Researcher: The target is the type II secretion system protein E domain-containing protein from Bacteria: MGIEGFLVSSSLIGVLAQRLVRVICPKCKEPYAPPQELVDKVPFLADTVTYYGTGCDECRGTGYRGRTGIFELMVITDEIRRLVLERASSDKIRQEAVAGGMQILRESGMQKVKEGDTTIEEVLRVTQEGA
The starting design, an 82-residue minibinder and our first baseline, is: NPPYEGYPLDLYILIDKKTGEVSARVVRSETGEVLEIFRVKLPPDGAVEAARELLRQLFEKFPMFSALTLERALAFIRKVLQ

Here is the predicted structure of the unmutated complex.
């Protein structure tokens, strides 16, 4: 269900994927104290202040208000095209795209977390395996 | 229970050089089911304007993607068409 599913056509030159994440409510935004288990999985949490919404009347108790996009943009290079023709795995095609500079959805989402726009939990939820 | 709980829709924008076509596909995140496809053939002159109109029609029908930065999508389309 990712970008790789569209690569059966040899004439594609670009694919953009977008997914939506909720934005932290500015009225109840507070610093987040992540559990160590999460810090182990997401190392930047050790030295970056991140946030969450505690819940208030403005966000109807959810801690979120509004939405923003996270993105994965694949430029279809000759090497990626060759991998498609060779029937390479989705993982190998993705690895080549990342080596060429593609930011995957989760990384795009983590940048929004670092900027204080959304939560780590929201990004993990929408980019979990099988999502 | 609403069927789209938790923002279950994804957007894919595909750019095809042979046909000169840009298509936008709205899909159900969990299944990959294509709910709608928007298409435009890009003229040699005015390709960005045509893509902008396609995205406008998309956002009119699927306003949840209005959080999508229109200029981000257009910048990508412009980049890959170069």
């Amino acid at each position: 269900m990712g970008i790789e599913g569209f690569l059966v056509s040899s004439s594609l030159i670009g694919v953009l994927a977008q997914r939506l994440v909720r934005v932290i409510c500015p009225k109840c935004k507070e610093p987040y104290a992540p559990p160590q288990e999460l810090v182990d999985k997401v190392p930047f949490l050790a030295d970056t202040v991140t946030y969450y919404g505690t819940g208030c009347d403005e966000c109807r108790g959810t801690g979120y208000r509004g939405r923003t996009g996270i993105f994965e943009l694949m430029v279809i290079t000759d090497e990626i095209r060759r991998l498609v023709l060779e029937r390479a795995s989705s993982d190998k095609i993705r690895q080549e795209a990342v080596a060429g500079g593609m930011q995957i959805l989760r990384e795009s989402g983590m940048q929004k977390v670092k900027e204080g726009d959304t939560t780590i939990e929201e990004v993990l939820r929408v980019t979990q395996e099988g999502a | 229970n609403p069927p789209y709980e938790g923002y279950p829709l994804d957007l894919y924008i595909l750019i095809d050089k042979k046909t000169g076509e840009v298509s936008a596909r709205v899909v159900r995140s969990e299944t990959g089911e294509v709910l709608e496809i928007f298409r435009v053939k890009l003229p040699p002159d005015g390709a960005v304007e045509a893509a902008r109109e396609l995205l406008r029609q998309l956002f009119e029908k699927f306003p949840m993607f209005s959080a999508l930065t229109l200029e981000r999508a257009l910048a990508f389309i412009r980049k890959v068409l170069q």
Where on the target does it sit?

Modeller: Mostly on two stretches of target strand, I13 to L20 and R67 to V75, with the target's I3, F6 and R125 from helices and M1, G2, S11 and L12 from loops. Much of this surface is nonpolar, with arginines among it. The binder lays its strand 1 (residues 9 to 16) along the first stretch, and its helix 2 adds F76 and V80. No experimental measurements are used: the structures and the binding effects are all computational predictions.

Researcher: Take V80Y first. V80, on helix 2, rests against the target's I13 and G14. Should this swap be avoided?

Modeller: Not necessarily; it's predicted to be neutral, so the baseline stays. Y80 keeps the target's I13 but leaves G14, and the binder resettles. E5 gains a salt bridge with the target's R67, while L11 loses its backbone pairing with the target's Q18. These gains and losses may roughly cancel.

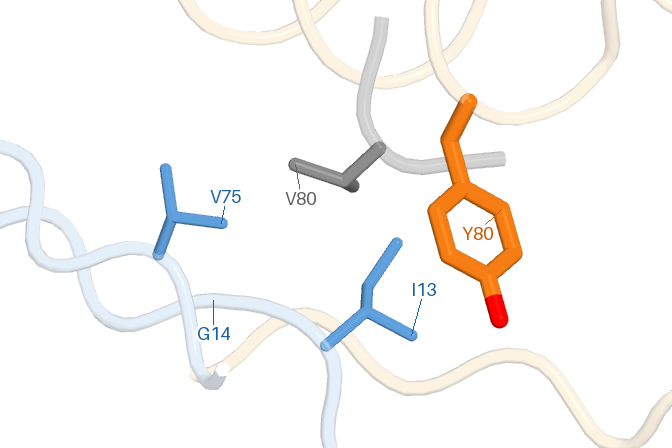
Close-up of V80Y with the target's I13, G14 and V75; the old side chain is gray, the new one orange and the target's residues blue. Dashes in these pictures mark polar contacts in a single prediction; only those that persist from model to model count as bonds in the text.

Researcher: Next, L14V. L14 is on strand 1, against the target's F6 and V15. Would this variant bind the target weaker than the baseline, or stronger?

Modeller: Weaker, most likely, according to the predictions, so L14 stays. V14 meets the target's S11 and L12 instead of F6 and V15, and the binder shifts. L11 now pairs with the target's L16 rather than Q18. Valine is smaller than leucine and probably fills this nonpolar spot less well.

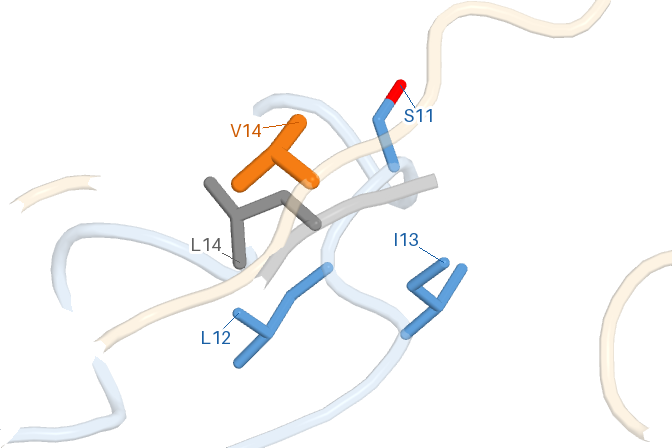
Close-up of L14V, with the old binder laid onto the new pose and the target's S11, L12 and I13 drawn.

Researcher: Now four swaps together: L11N, I13P, M64Q and R72L. The backbones of L11 and I13 pair with the target's Q18 and L16, and I13 also rests on L16. M64 touches the target's L20, and R72 its F71. Is binding worse or better with them?

Modeller: Much worse, by prediction, and none is kept. The model can't place this variant reliably, so there are no new contacts to read. Proline lacks the backbone N–H used in regular strand pairing, so I13P is a plausible contributor, but the four can't be separated.

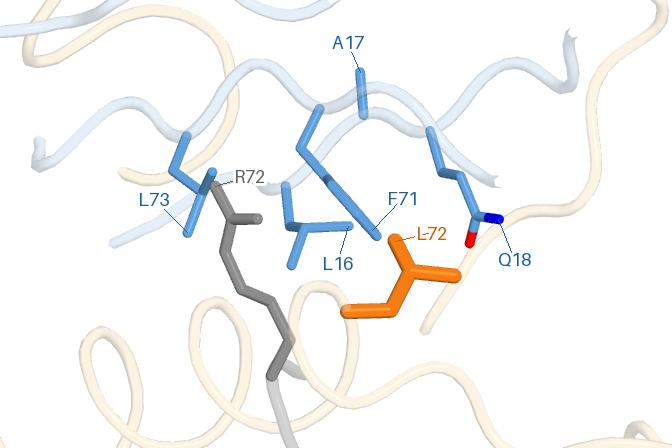
Close-up of R72L, with the variant laid onto the earlier design's pose and the target's L16, A17, Q18, F71 and L73 drawn.

Researcher: Back to position 14 alone, where L14 still covers the target's F6 and V15. True or false: compared with the baseline, L14I changes binding very little.

Modeller: False; binding is predicted to deteriorate, and the baseline keeps L14. I14 also ends up against the target's S11 and L12, leaving F6 and V15. Isoleucine is as nonpolar as leucine and the same size, so the difference probably lies in its branched shape.

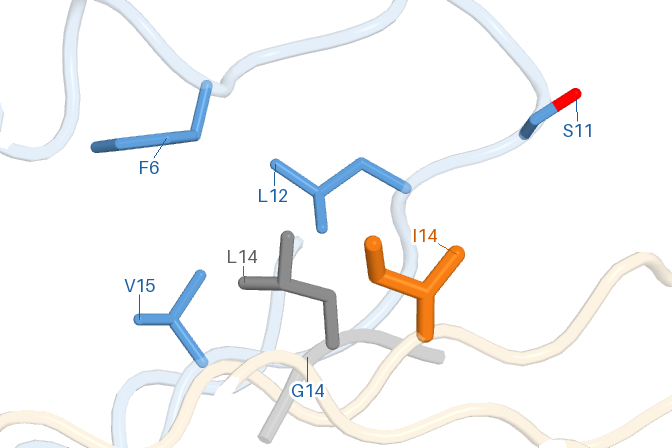
Close-up of L14I with the target's F6, S11, L12, G14 and V15.

Researcher: Another set: L11K, K17L, K18N and A67V. L11 pairs through its backbone with the target's Q18. K17 pairs with S11, rests on I13 and sits near the like charge of R81, all on the target. K18 touches the target's S11, and A67 has no steady contact. Should this set be avoided?

Modeller: Yes, predicted binding drops sharply, and the baseline is unchanged. Again the variant has no trustworthy placement, so its contacts can't be described. L11K puts a charge into a strand facing a largely nonpolar surface, which may hurt, but nothing here isolates it.

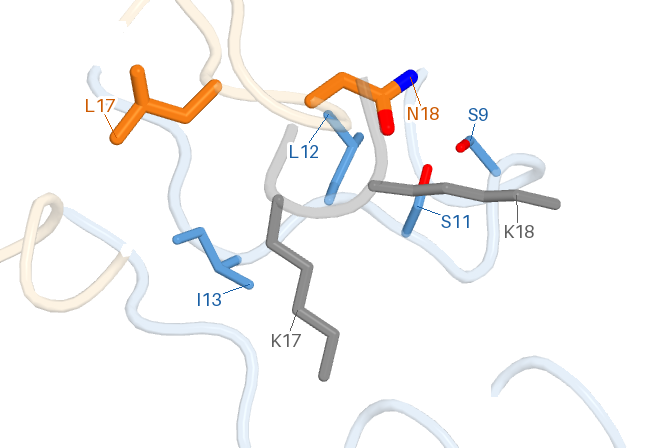
Close-up of K17L and K18N, with the variant laid onto the earlier design's pose and the target's S9, S11, L12 and I13 drawn.

Researcher: What about L14A, which trims the side chain lying on the target's F6 and V15? Would it bind weaker than the baseline, or stronger?

Modeller: Weaker, most likely, in the modelled comparison, so L14 remains. A14 reaches only the target's S11, and L11 again changes its pairing partner from the target's Q18 to L16. Alanine offers far less nonpolar surface than leucine, which probably explains much of the loss.

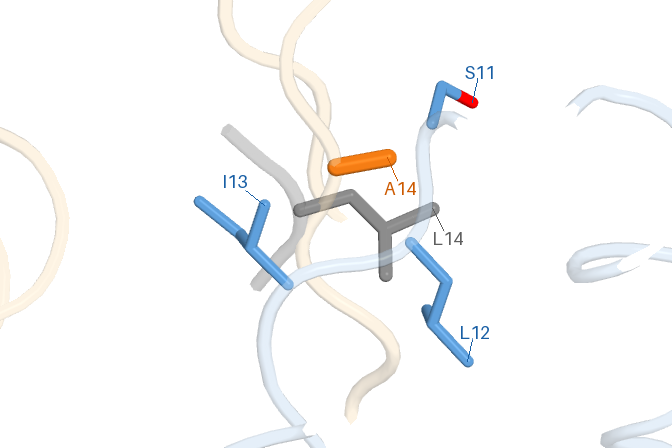
Close-up of L14A, with the old binder laid onto the new pose and the target's S11, L12 and I13 drawn.

Researcher: Then L11F, on its own. L11's listed contact is its backbone pairing with the target's Q18. Is binding worse or better with the swap?

Modeller: Worse, the predictions say, and it isn't adopted. F11 pairs with the target's L16 and rests against it, but the binder moves: I13 loses its own pairing with L16, and Y12 loses its hydrogen bond to the backbone of the target's M1. The bulkier aromatic ring may not fit the original arrangement.

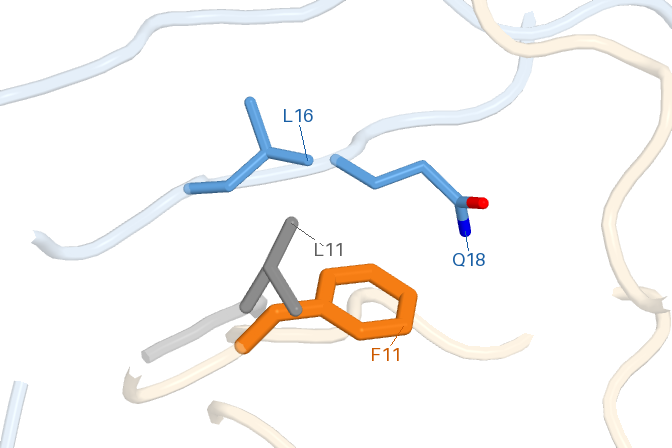
Close-up of L11F, with the old binder laid onto the new pose and the target's L16 and Q18 drawn.

Researcher: Next door is Y12, which hydrogen-bonds to the backbone of the target's M1 and lies against its I3, F6 and A17. True or false: Y12F changes binding very little.

Modeller: False; binding is predicted to improve, so F12 joins the baseline. The hydrogen bond to M1 is gone, yet F12 still covers the target's F6 and A17 and now touches G2. The ring sits among mostly nonpolar neighbours, where doing without a polar hydroxyl is probably favourable.

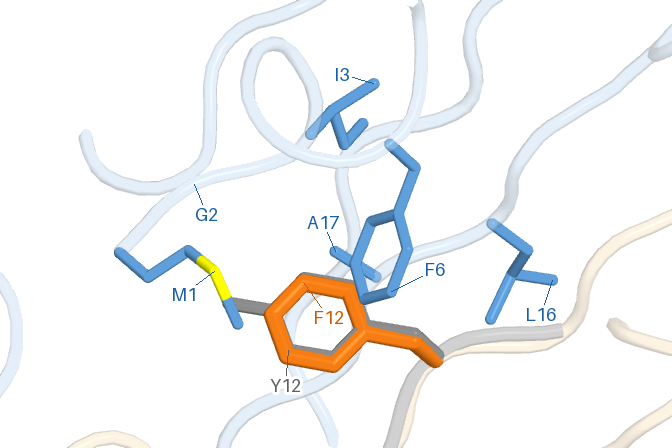
Close-up of Y12F with the target's M1, G2, I3, F6, L16 and A17.

Researcher: On that new baseline, consider I13A, K17P, E30D and L68A. I13 pairs with the target's L16 and rests on it, K17 pairs with S11 and touches I13, L68 grazes T68, and E30 has no steady contact. Should they be avoided?

Modeller: Yes, predicted binding falls a long way, and the baseline stands. A13 pairs with the target's I13 and G14 instead, P17 only brushes S10 and S11, and D30 and A68 hold nothing steadily. Less nonpolar surface at 13 and 68 may contribute, though the set doesn't show which swap matters most.

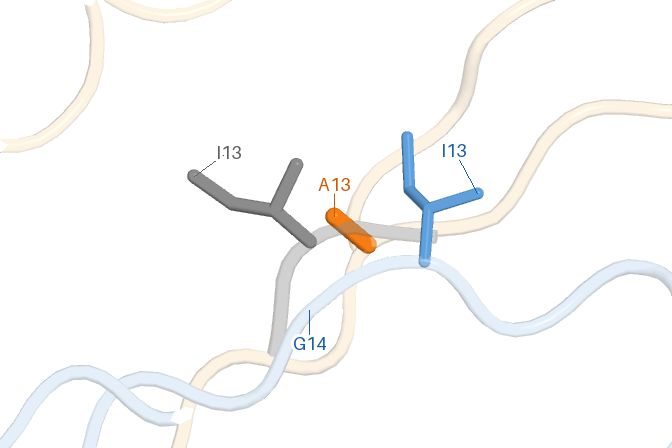
Close-up of I13A, with the old binder laid onto the new pose and the target's I13 and G14 drawn.

Researcher: Now N1S, I15A, D16I and F76Y. N1 has no steady contact. I15 pairs with the target's I13 and G14 and rests on both, and D16 hydrogen-bonds to S11 and touches L12. F76, on helix 2, covers the target's G14, V15, L16, L73 and M74. Weaker than the baseline, or stronger?

Modeller: Much weaker, most likely, as modelled, so all four are dropped. Y76 gains hydrogen bonds to the backbone of the target's I13 and G14 but leaves V15, L16 and M74. A15 pairs with S11, I16 only skims S11, and S1 holds nothing. Isoleucine can't replace aspartate's hydrogen bond, which may be part of the cost.

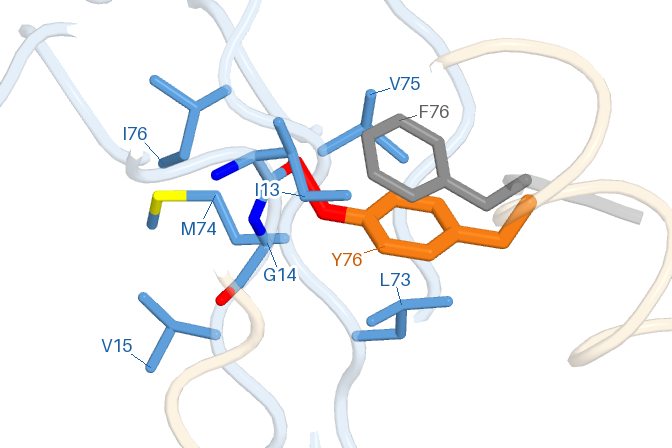
Close-up of F76Y, with the old binder laid onto the new pose and the target's I13, G14, V15, L73, M74, V75 and I76 drawn.

Researcher: Try K17L, S29D, T69Y and F76R. K17 pairs with the target's S11 and touches I13, S29 grazes M1 and R19, T69 hydrogen-bonds to Q18, and F76 covers the nonpolar patch from G14 to L16 plus L73 and M74. Is binding worse or better?

Modeller: Far worse, by prediction, and the baseline doesn't change. The variant can't be positioned with any confidence, so no contacts replace the old ones on paper. F76R would set a charge against a nonpolar patch, a likely problem, but one tangled up with three other swaps.

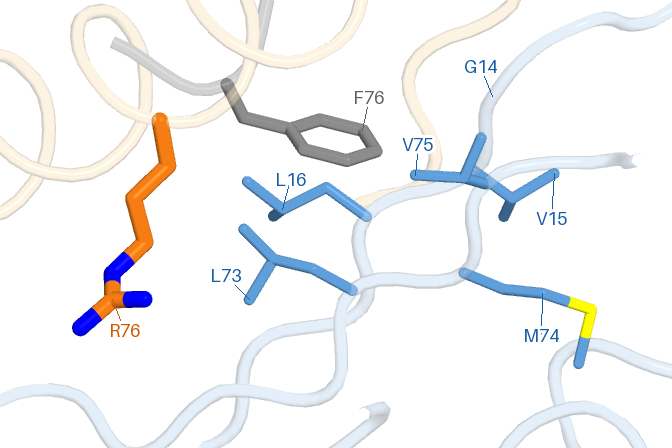
Close-up of F76R, with the variant laid onto the earlier design's pose and the target's G14, V15, L16, L73, M74 and V75 drawn.

Researcher: Here is a set with more aromatics: Y4W, I15R, F65W and T69W. Y4 grazes the target's R67, I15 pairs with and covers I13 and G14, F65 rests on Q18 and L20, and T69 hydrogen-bonds to Q18. True or false: binding changes very little.

Modeller: False; binding is predicted to deteriorate badly, and none is retained. W4 and W65 have no steady contact, W69 moves to the target's F71, and R15 pairs with S11 while still touching I13. Arginine's charge suits that nonpolar neighbour less than isoleucine does, perhaps one factor of several.

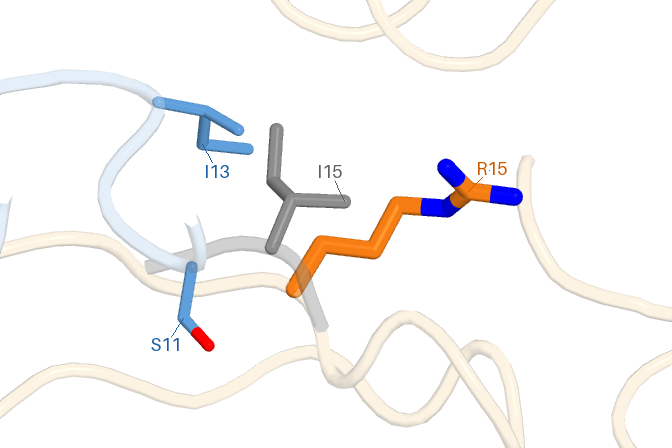
Close-up of I15R, with the old binder laid onto the new pose and the target's S11 and I13 drawn.

Researcher: F76I comes alone this time. F76 still spans the target's G14, V15, L16, L73 and M74. Should the swap be avoided?

Modeller: Yes, predicted binding drops, so F76 stays. I76 touches only the target's I13 and L73, and the strand pairing rearranges, with I13 of the binder losing its partner L16. Isoleucine is smaller and lacks the flat aromatic ring, so it probably covers less of this patch.

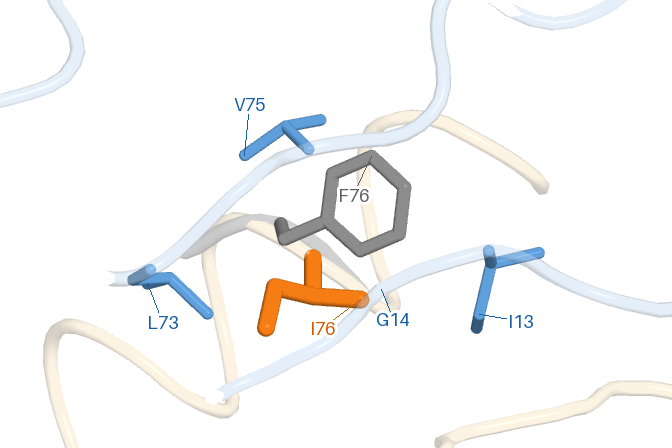
Close-up of F76I, with the old binder laid onto the new pose and the target's I13, G14, L73 and V75 drawn.

Researcher: And F76I combined with I13E, L14V and A73Y? I13 pairs with and rests on the target's L16, L14 covers F6 and V15, A73 skims L16, and F76 holds its nonpolar patch. Weaker than the baseline, or stronger?

Modeller: Much weaker, most likely, on the computed evidence, and the baseline holds. No dependable placement emerges. L14V and F76I are each predicted to weaken binding alone, and I13E adds a charge where the binder meets the target's nonpolar L16. The shares can't be divided.

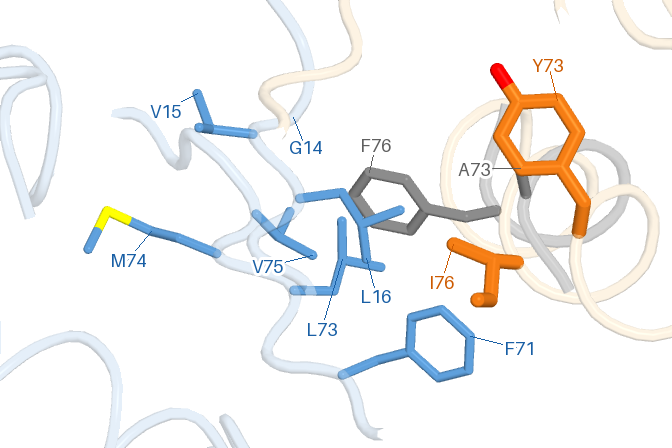
Close-up of F76I and A73Y with the target's G14, V15, L16, F71, L73, M74 and V75.

Researcher: Consider P2D, Y4D, D10Y and R72G. P2 has no steady contact, Y4 grazes the target's R67, D10 forms a salt bridge with R19, and R72 rests on F71. Is binding worse or better?

Modeller: Neither; it's predicted to be about unchanged, and the swaps aren't carried forward. Y10 gives up the salt bridge but lies against the target's I3 and A17. D2 skims R125, D4 skims R19, L20 and R125, and G72 touches nothing steadily. The new nonpolar contacts and the acids near arginines may offset what is lost.

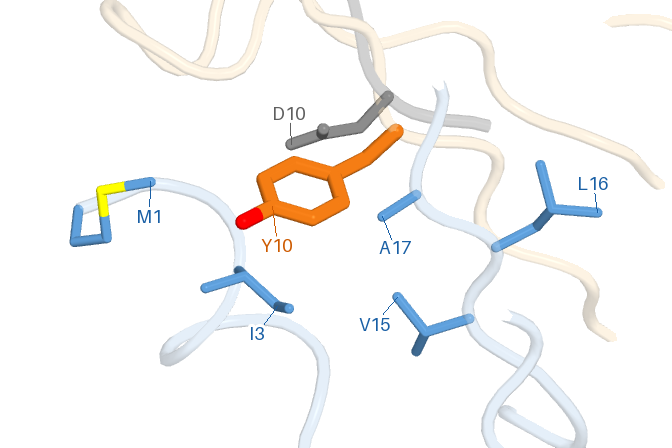
Close-up of D10Y, with the old binder laid onto the new pose and the target's M1, I3, V15, L16 and A17 drawn.

Researcher: Now L9M, at the start of strand 1, where L9 just grazes the target's Q18 and R19. True or false: it changes binding very little.

Modeller: False; binding is predicted to improve, and M9 enters the baseline beside F12. Yet M9 only skims the target's L20, and no other contact changes. The contacts don't explain the gain.

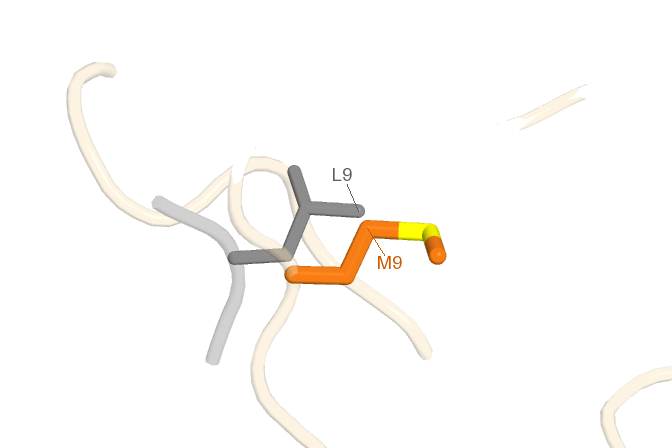
Close-up of L9M, with no target residue close enough to be drawn.

Researcher: With M9 and F12 in place, take P8D, K18E, A67D and V80A. P8 has no steady contact, K18 rests on the target's S11, A67 skims Q18, T68, G69 and F71, and V80 covers I13 and G14. Should these be avoided?

Modeller: No, the set is predicted to boost binding, and all four join the baseline. D8 forms a salt bridge with the target's R125. D67 hydrogen-bonds to T68 and to the backbone of G69, and rests on F71. E18 merely brushes S11, and A80 keeps only I13. The two new aspartates probably help through charge and polarity, but no variant tests them singly.

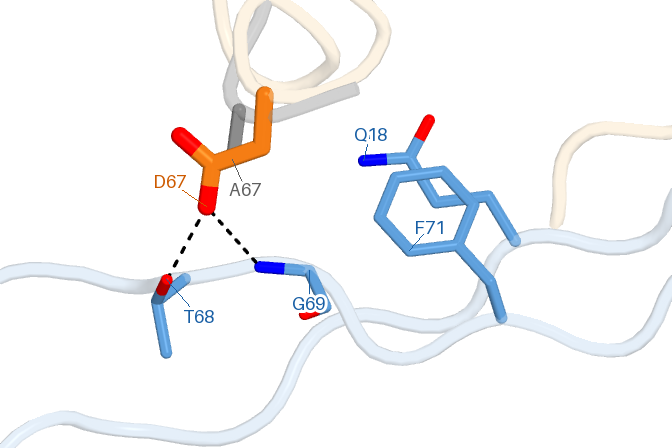
Close-up of A67D with the target's Q18, T68, G69 and F71.

Researcher: From there, D8H, L14F, K17R and R72Q. D8 holds its salt bridge with the target's R125, L14 covers F6, L12 and V15, K17 pairs with S11 and touches I13, and R72 rests on F71. Weaker than the baseline, or stronger?

Modeller: Far weaker, most likely, in the predictions, so the baseline stays put. H8 leaves R125 for the target's R19 and L20, F14 meets S11 and L12 but not F6 or V15, R17 hydrogen-bonds to the backbone of S10, and Q72 just skims L73. Losing the salt bridge may matter, but so may the other swaps.

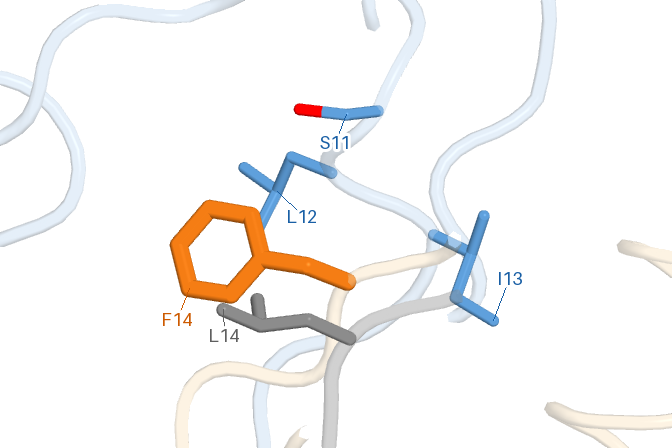
Close-up of L14F, with the old binder laid onto the new pose and the target's S11, L12 and I13 drawn.

Researcher: Which design is best overall, then?

Modeller: The baseline carrying P8D, L9M, Y12F, K18E, A67D and V80A, predicted to bind far better than the start: NPPYEGYDMDLFILIDKETGEVSARVVRSETGEVLEIFRVKLPPDGAVEAARELLRQLFEKFPMFSDLTLERALAFIRKALQ

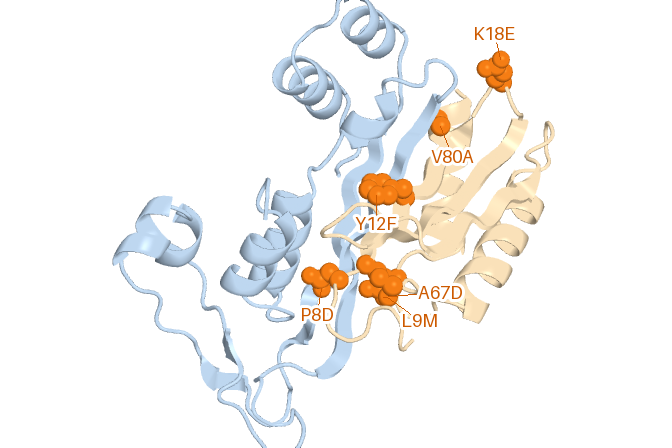
The whole final complex, with the target pale blue, the binder pale orange and the side chains that differ from the start shown as orange spheres.

Researcher: So what does this target want from a binder?

Modeller: The predictions favor a nonpolar strand 1 paired along the target's I13 to Q18, braced by an aromatic on helix 2. Position 14 is the clearest case: leucine reaches the target's F6 and V15, and valine, isoleucine and alanine are each predicted to be worse alone. Phenylalanine there also loses both contacts, though only in a mixed set. Position 76 wants phenylalanine over the target's G14 to L16 and L73; isoleucine alone is worse, and tyrosine and arginine appear only in sets that fail badly. Position 12 favors phenylalanine over tyrosine, and position 11 leucine over phenylalanine.

Keep isoleucine at 13 and 15 too, with less certainty, since their replacements are tested only in groups. Methionine at 9 is favored for reasons the contacts don't show. Around the edge, aspartates at 8 and 67 look useful beside the target's R125 and its T68 and G69, again as part of a set. Position 80 is forgiving: tyrosine is neutral there, and alanine sits in an improved set. D10's salt bridge with the target's R19 may be replaceable, since one set without it holds level.

What to avoid is trimming or reshaping L14 or F76. Charges or proline within the paired strand are best avoided as well, though that warning rests on combined swaps. Whether any of these designs really binds remains unknown.